# Shaping a minibinder against an Aha1-like domain

The target is a Bacteroidota protein containing an Activator of Hsp90 ATPase homologue 1/2-like C-terminal domain. Its binding site is a face of β-strands and the loops beside them, covered here by a three-helix minibinder of 83 residues.

Target sequence: MRRVEVVMETSSSPGQVIAAFTDAEMLRDWWQVERTLIVKEPGGVYTLAWAINDTGFGYISTGIIKEYDPGGALVIDNFLYLNPARPFFGPMSLTVTAKQNASGGSVVYLCQDGYQQGEDWDWYYEAVKQAWPVAMQTLKTYLEQK

Starting binder sequence: GLTRKEVRREHFAYAERVVDALFEFAESLDSSAETREEAKAAFIEEVERFRAFAEENAGIGIKPSTIESVLGAWEQFLAALEN

Predicted starting complex, target first:
């Protein structure tokens, strides 16, 4: 069963890490998310849209919050990736946890799982496996600018 | 008919309309009751248009189980925003 996992350390607090995945202004700043709808509670909406142009949205991630702890956890189930050039991918799960480390910052764990069989899924898995480490480094740089 | 690639693209186009309507419904929650009900009705209508297209094209380009997951999410979103 395939999954993409990233472990990252940052000097930023666990709360700031979780905020980076749930606050619209932060999502816009580090991840270039152009529209968000996030209801921060179990059962809540988690929808992000990127690359909006005059013909519509470029691509969309959407799911249902299973767990939300502003101090260190976000779990999204029924996680779907919608892109006009690709089949829909999902359902998947996305997990972000952040725990305070000995230095006063955080150890961040990210996991995206639920990859299915097939050529499109093989491509998607390899693409995301390369993309998440880059995104997490961008997040680290963003968080540590304060 | 439509090719598998075109069907995939049309699924996204319908989903995009649903998501746009979802954003509008969420923004309407601070508006008049009439505006909220209009936005809610528009969201429901777009979900039904997506469902109809997916049923007409069952098994083409996107797995039925993925379609059910998408529809399930949108039904839960409606319930969450009404509260």
């Amino acid at each position: 069963m395939r999954r993409v996992e990233v472990v990252m350390e940052t000097s930023s607090s666990p709360g700031q890490v979780i905020a980076a995945f749930t606050d619209a202004e932060m999502l816009r700043d580090w991840w270039q998310v152009e529209r968000t709808l996030i209801v921060k509670e179990p059962g809540g909406v988690y929808t992000l849209a990127w690359a909006i142009n005059d013909t519509g949205f470029g691509y969309i991630s959407t799911g249902i919050i299973k767990e939300y702890d502003p101090g260190g956890a976000l779990v999204i189930d029924n996680f779907l990736y919608l892109n006009p050039a690709r089949p829909f991918f999902g359902p998947m799960s996305l997990t972000v946890t952040a725990k305070q480390n000995a230095s006063g910052g955080s150890v961040v764990y990210l996991c995206q799982d639920g990859y299915q069989q097939g050529e499109d899924w093989d491509w998607y898995y390899e693409a995301v496996k390369q993309a998440w480490p880059v995104a997490m480094q961008t997040l680290k740089t963003y968080l540590e600018q304060k | 008919g439509l090719t598998r690639k075109e069907v995939r693209r049309e699924h996204f186009a319908y989903a995009e309309r649903v998501v746009d309507a979802l954003f509008e419904f969420a923004e309407s929650l601070d508006s008049s009751a009439e505006t909220r009900e209009e936005a809610k009705a528009a969201f429901i209508e777009e979900v039904e248009r997506f469902r109809a297209f997916a049923e007409e094209n069952a098994g083409i380009g996107i797995k039925p189980s993925t379609i059910e997951s998408v529809l399930g999410a949108w039904e839960q979103f409606l319930a969450a925003l009404e509260n």

The target's strands present nonpolar side chains, including L37, V45, I60, I64 and L80, along with the charged R35. One target loop carries F57, and another runs through P84, R86, P87 and F88. The binder meets this surface mainly with helices 1 and 3 and the loop leading into helix 3.

All structures and effects described here come from computation, and none from experiment. Each mutant is made from, and compared with, the best design so far, called the template.

## The strand face and the F88 loop

F23Y, in binder helix 1, is computed to be unfavorable. F23 lies against target R35, T36, L37, A49 and F57. Tyrosine adds a hydrogen bond to the R35 backbone but gives up A49, and binder D20 loses touch with target F57. The new bond apparently does not pay for the altered packing, so F23 stays.

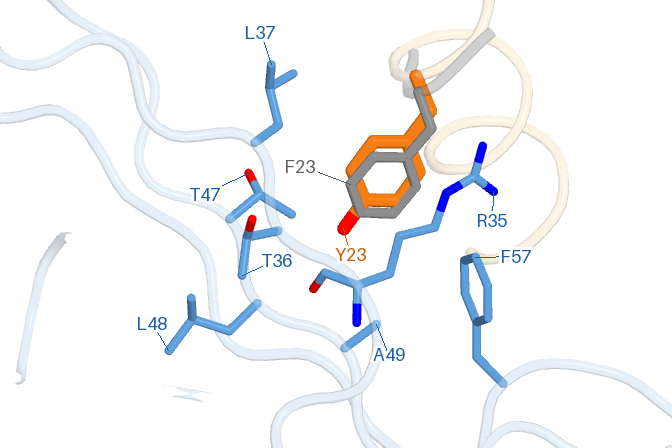
F23Y beside target R35, T36, L37, A49 and F57, with the old side chain in gray, the new one in orange and target residues in blue. These views use one predicted model apiece and draw its polar contacts as dashes; the text goes by what most predictions agree on, which may be fewer bonds.

With I62N, in the binder loop, computed binding goes up sharply. Isoleucine only rests against target F88. Asparagine touches both P87 and F88 and forms a hydrogen bond with the F88 backbone. Loops often leave backbone groups free for pairing, and a short amide probably suits this one. The mutant becomes the template.

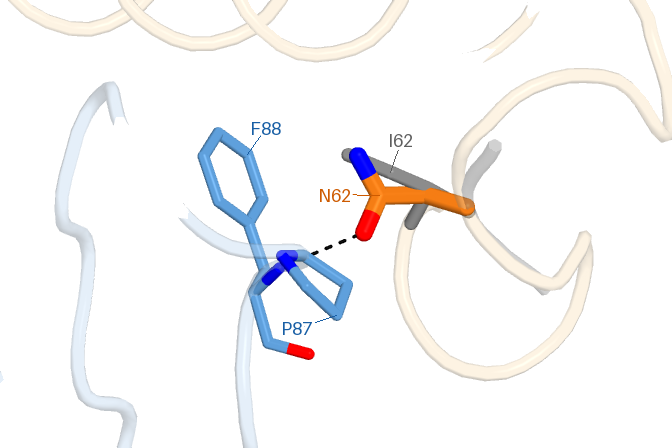
I62N next to target P87 and F88.

Combining E16T in helix 1 with G61Y in the loop leaves computed binding about the same. Threonine keeps glutamate's contacts with target G56 and F57 but lacks its hydrogen bond to the F57 backbone. Tyrosine lies on target R86 and P87, where glycine only grazed P87. A loss and a gain may cancel, or both may matter little. Neither replacement is kept.

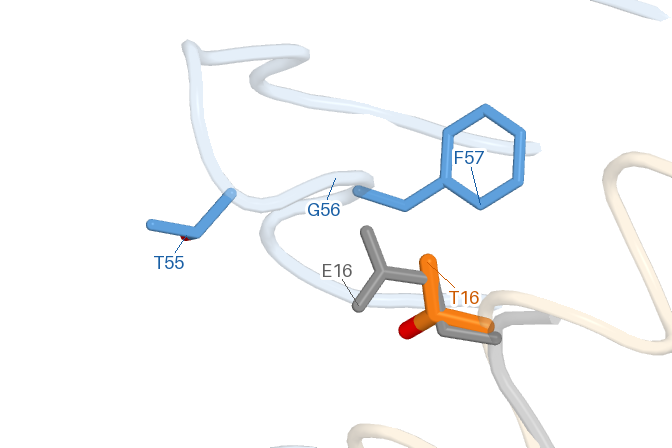
E16T with target T55, G56 and F57.

R8I, early in helix 1, is expected to help. In the template, arginine contacts target P87, whereas isoleucine fits against both R86 and P87. Binder R4 also gains a salt bridge with target D120. A compact nonpolar group may fit this loop better, while removing a positive charge near R86. I8 joins N62 in the template.

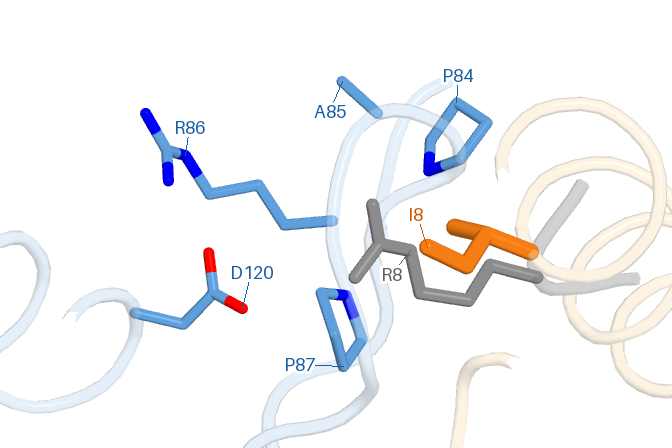
R8I with target P84, A85, R86, P87 and D120.

Changing that position again, with I8Y, makes computed binding go down. Tyrosine touches the same R86 and P87, and binder R9 even gains a backbone hydrogen bond with target P84. These contacts do not explain the decline. The template retains I8.

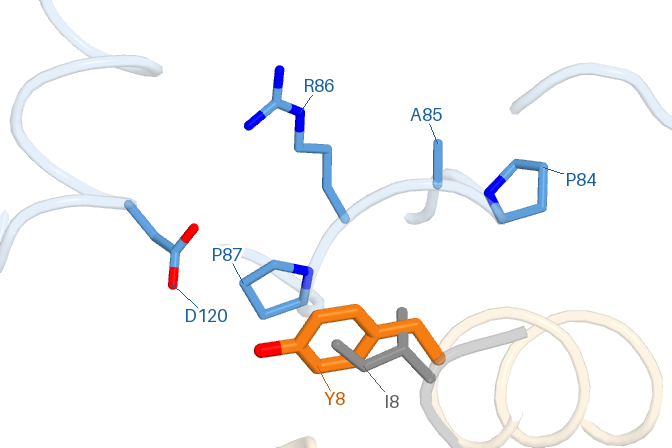
I8Y alongside target residues P84 to P87 and D120.

The F23W mutant is less likely to bind, by the model. Tryptophan keeps phenylalanine's contacts with target R35, T36, L37 and F57, trades A49 for T47, and donates a hydrogen bond to the T36 backbone. As with tyrosine, a larger ring gains a polar bond and loses A49, which suggests that this patch is better matched to phenylalanine. The replacement is dropped.

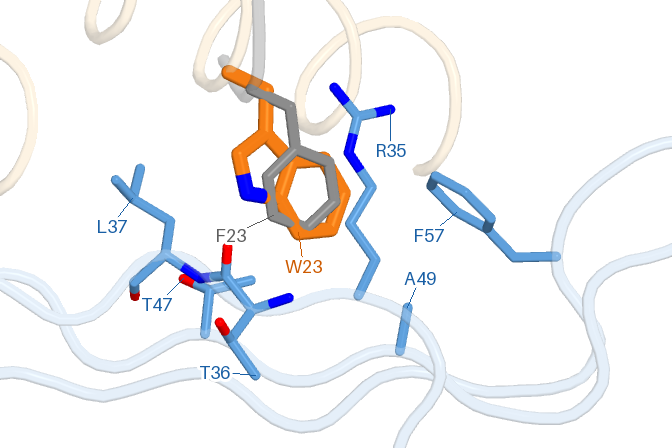
F23W among target R35, T36, L37, T47, A49 and F57.

G61M, in the binder loop, is computed to be strongly unfavorable. Where glycine hardly reaches target P87, methionine presses on P87 and F88. Meanwhile binder F12 and T66 both lose F88, and F23 loses target A49. Bulk alone is an unlikely cause, since tyrosine was tolerated here alongside E16T in an earlier template. More plausibly, methionine intrudes on F88 and displaces its other partners. G61 remains.

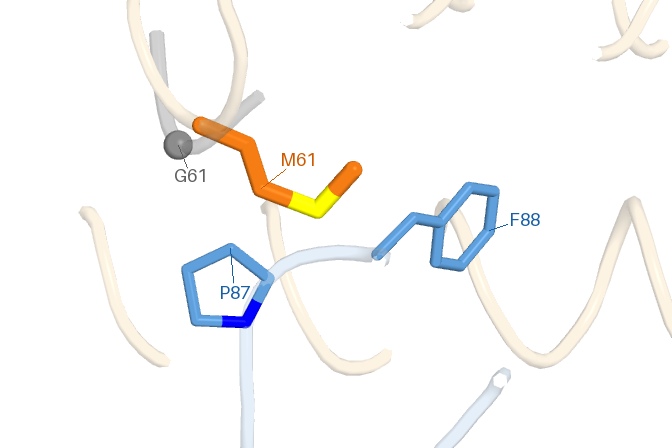
G61M beside target P87 and F88.

Making H11A and E24Y together, both in helix 1, has no clear computed effect. Histidine leans on target F88, which alanine scarcely reaches. Glutamate forms a salt bridge with target R35 in the template, while tyrosine finds no lasting partner. Both old contacts seem dispensable, although a new hydrogen bond from binder T66 to the target G90 backbone may offset their loss. The template is unchanged.

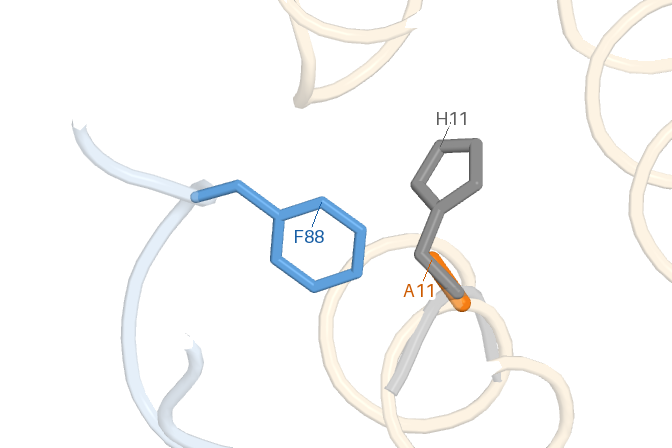
H11A near target F88.

## Between the F57 and F88 loops

F12H, in helix 1, is expected to hurt. Phenylalanine sits between the target loops, touching F57, Y59, I60, L82, N83, P84 and F88. Histidine forms hydrogen bonds with the backbone of F57 and G58, but its packing shrinks to L82, N83 and P84. This largely nonpolar pocket seems to reward broad hydrophobic contact more than polar bonds, and F12 is retained.

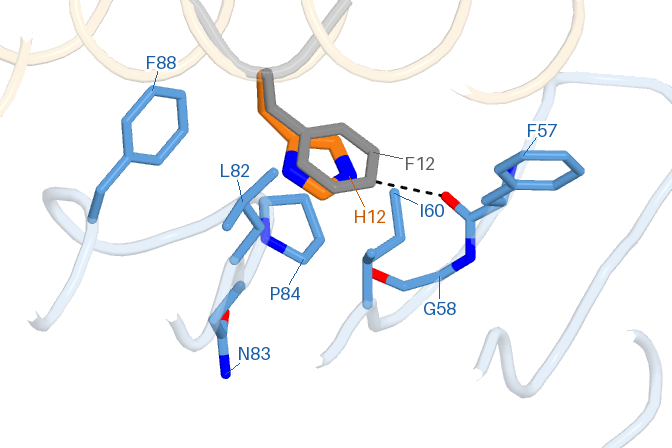
F12H among target F57, G58, I60, L82, N83, P84 and F88.

Next door, H11Q is computed to be neutral. Glutamine takes over histidine's contact with target F88, while binder I67 gains a contact with that residue and A15 loses one. Taken with the alanine mutant, this suggests that position 11 is permissive. H11 stays in the template.

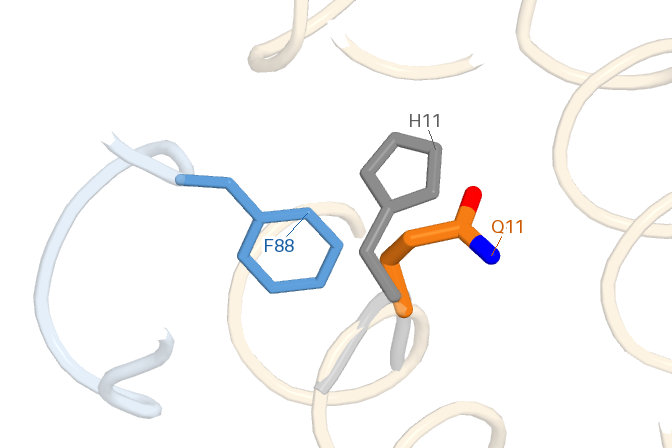
H11Q beside target F88.

Computed binding goes down steeply with N62Y in the binder loop. Tyrosine still lies against target P87 and F88, but the hydrogen bond to the F88 backbone disappears, as does the contact between binder H11 and F88. Isoleucine and tyrosine both lack this bond and both fare far worse than asparagine, so it is the likely source of asparagine's advantage. N62 is kept.

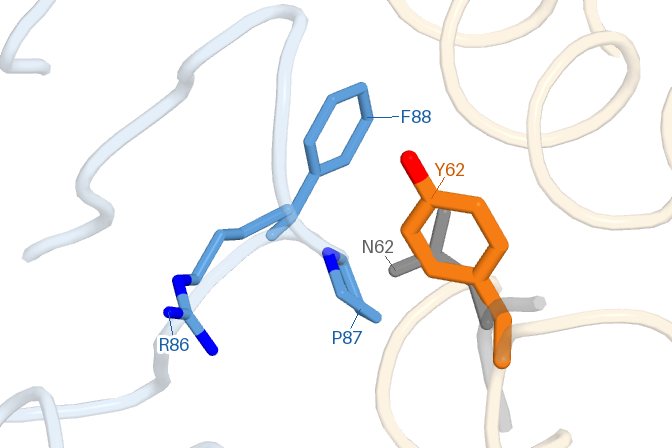
N62Y with target R86, P87 and F88.

A mutant carrying F12Y and E16P is much less likely to bind, by the model. Like histidine, Y12 bonds to the backbone of target F57 and G58 at the expense of packing, here keeping only G58, N83 and P84. P16 loses glutamate's hydrogen bond to F57 and merely brushes the target. Proline also lacks the backbone NH that a helix needs, so it may distort helix 1. The two effects cannot be separated, and neither replacement is carried forward.

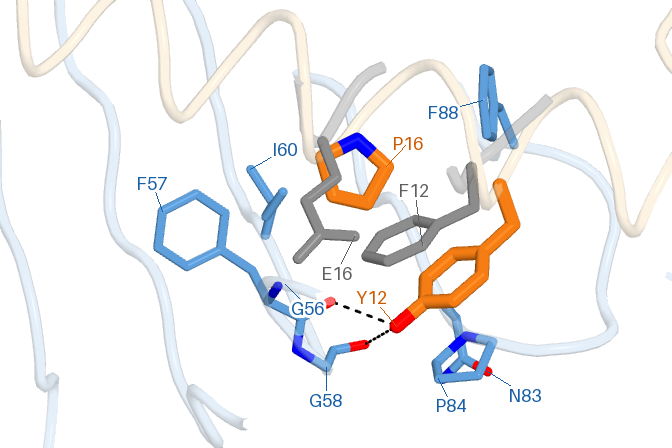
F12Y and E16P with target G56, F57, G58, I60, N83, P84 and F88.

## Helices 1 and 3 across the strands

Pairing F23W with L81I, near the end of helix 3, is expected to hurt badly. This time tryptophan keeps target A49 and adds T47, but loses F57, as does binder D20. L81 rests on target V45, whereas isoleucine makes no stable contact. The decline exceeds that of F23W alone on the same template, so L81I probably adds a cost, perhaps because its branched side chain cannot reach V45. Both are set aside.

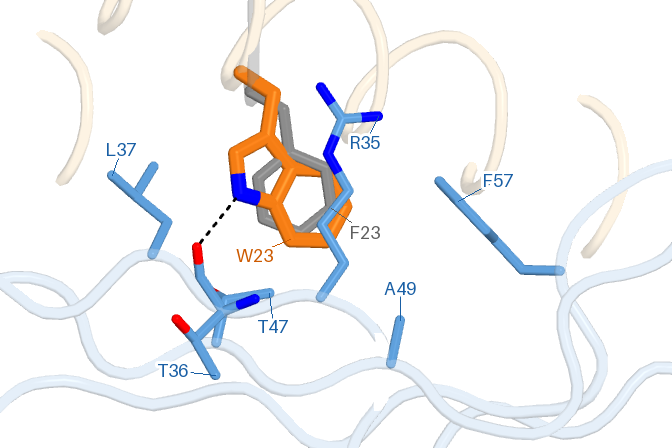
F23W in the double mutant, with target R35, T36, L37, T47, A49 and F57.

E16N in helix 1, together with F77H in helix 3, is computed to be favorable. Asparagine preserves glutamate's contacts with target G56 and F57, including the backbone hydrogen bond, without the charge. Histidine stays on target V45 and I64 and turns phenylalanine's simple contact with G63 into a backbone hydrogen bond. Binder D20 loses its salt bridge with target R35. The new bond is a plausible contributor, but neither replacement is tested alone, so the credit belongs to the pair. Both enter the template.

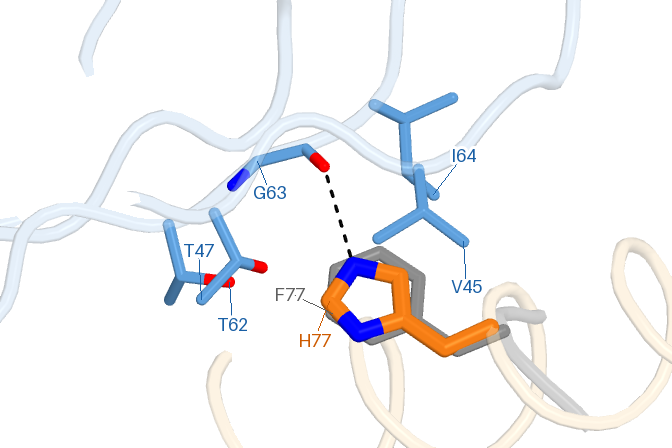
F77H among target V45, T47, T62, G63 and I64.

E27Y, late in helix 1, leaves computed binding essentially level. Glutamate's salt bridge with target R35 gives way to a glancing contact with R35 and T36. This charge pair seems to contribute little, as is common for salt bridges exposed to water. The template keeps E27.

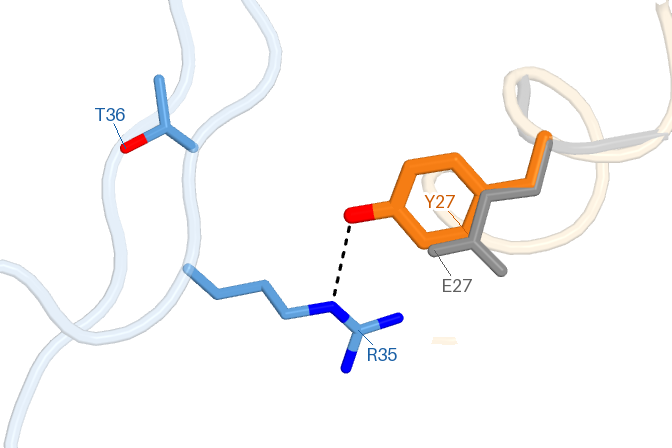
E27Y near target R35 and T36.

With V70Y in helix 3, the design is less likely to bind, by the model. Valine sits against target L80 and F88. Tyrosine keeps both, adds L82, and forms hydrogen bonds with the backbone of target Y81 and F89. Elsewhere, however, binder F12 loses target F57 and I60, and S69 loses its hydrogen bond to target N78. The larger ring may gain its contacts by pushing other parts of the binder out of place. V70 stays.

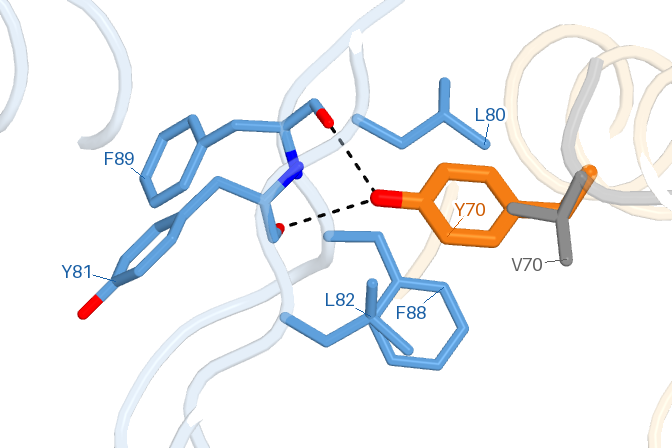
V70Y with target L80, Y81, L82, F88 and F89.

## The whole interface

The best design in the series carries R8I, E16N, I62N and F77H, and by the model it is far more likely to bind than the starting binder.

Final binder sequence: GLTRKEVIREHFAYANRVVDALFEFAESLDSSAETREEAKAAFIEEVERFRAFAEENAGIGNKPSTIESVLGAWEQHLAALEN

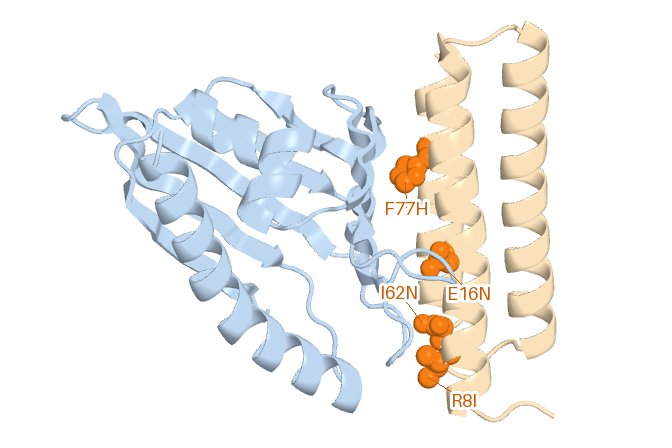
The final complex, with the target in pale blue, the binder in pale orange and the side chains that differ from the start as orange spheres.

The predictions favor a nonpolar core of closely fitted side chains. Binder F12 fills the space between the target's F57 and F88 loops, and F23 covers the strands around L37, reaching both A49 and F57. Around them, the model prefers isoleucine at position 8 against target R86 and P87, valine at 70 against L80 and F88, and probably leucine at 81 against V45.

They also favor compact polar groups that reach the target backbone while preserving packing. Asparagine at 62, bonded to F88, is the clearest case. Asparagine at 16 and histidine at 77, bonded to target F57 and G63, are favored as a pair. Binder position 11 and the salt bridges to target R35 appear to matter less.

The replacements to avoid, by these predictions, are polar rings at 12, larger rings at 23, tyrosine at 8, 62 or 70, methionine at 61, and possibly proline within helix 1. On this target, an added hydrogen bond is expected to help only where the surrounding packing survives.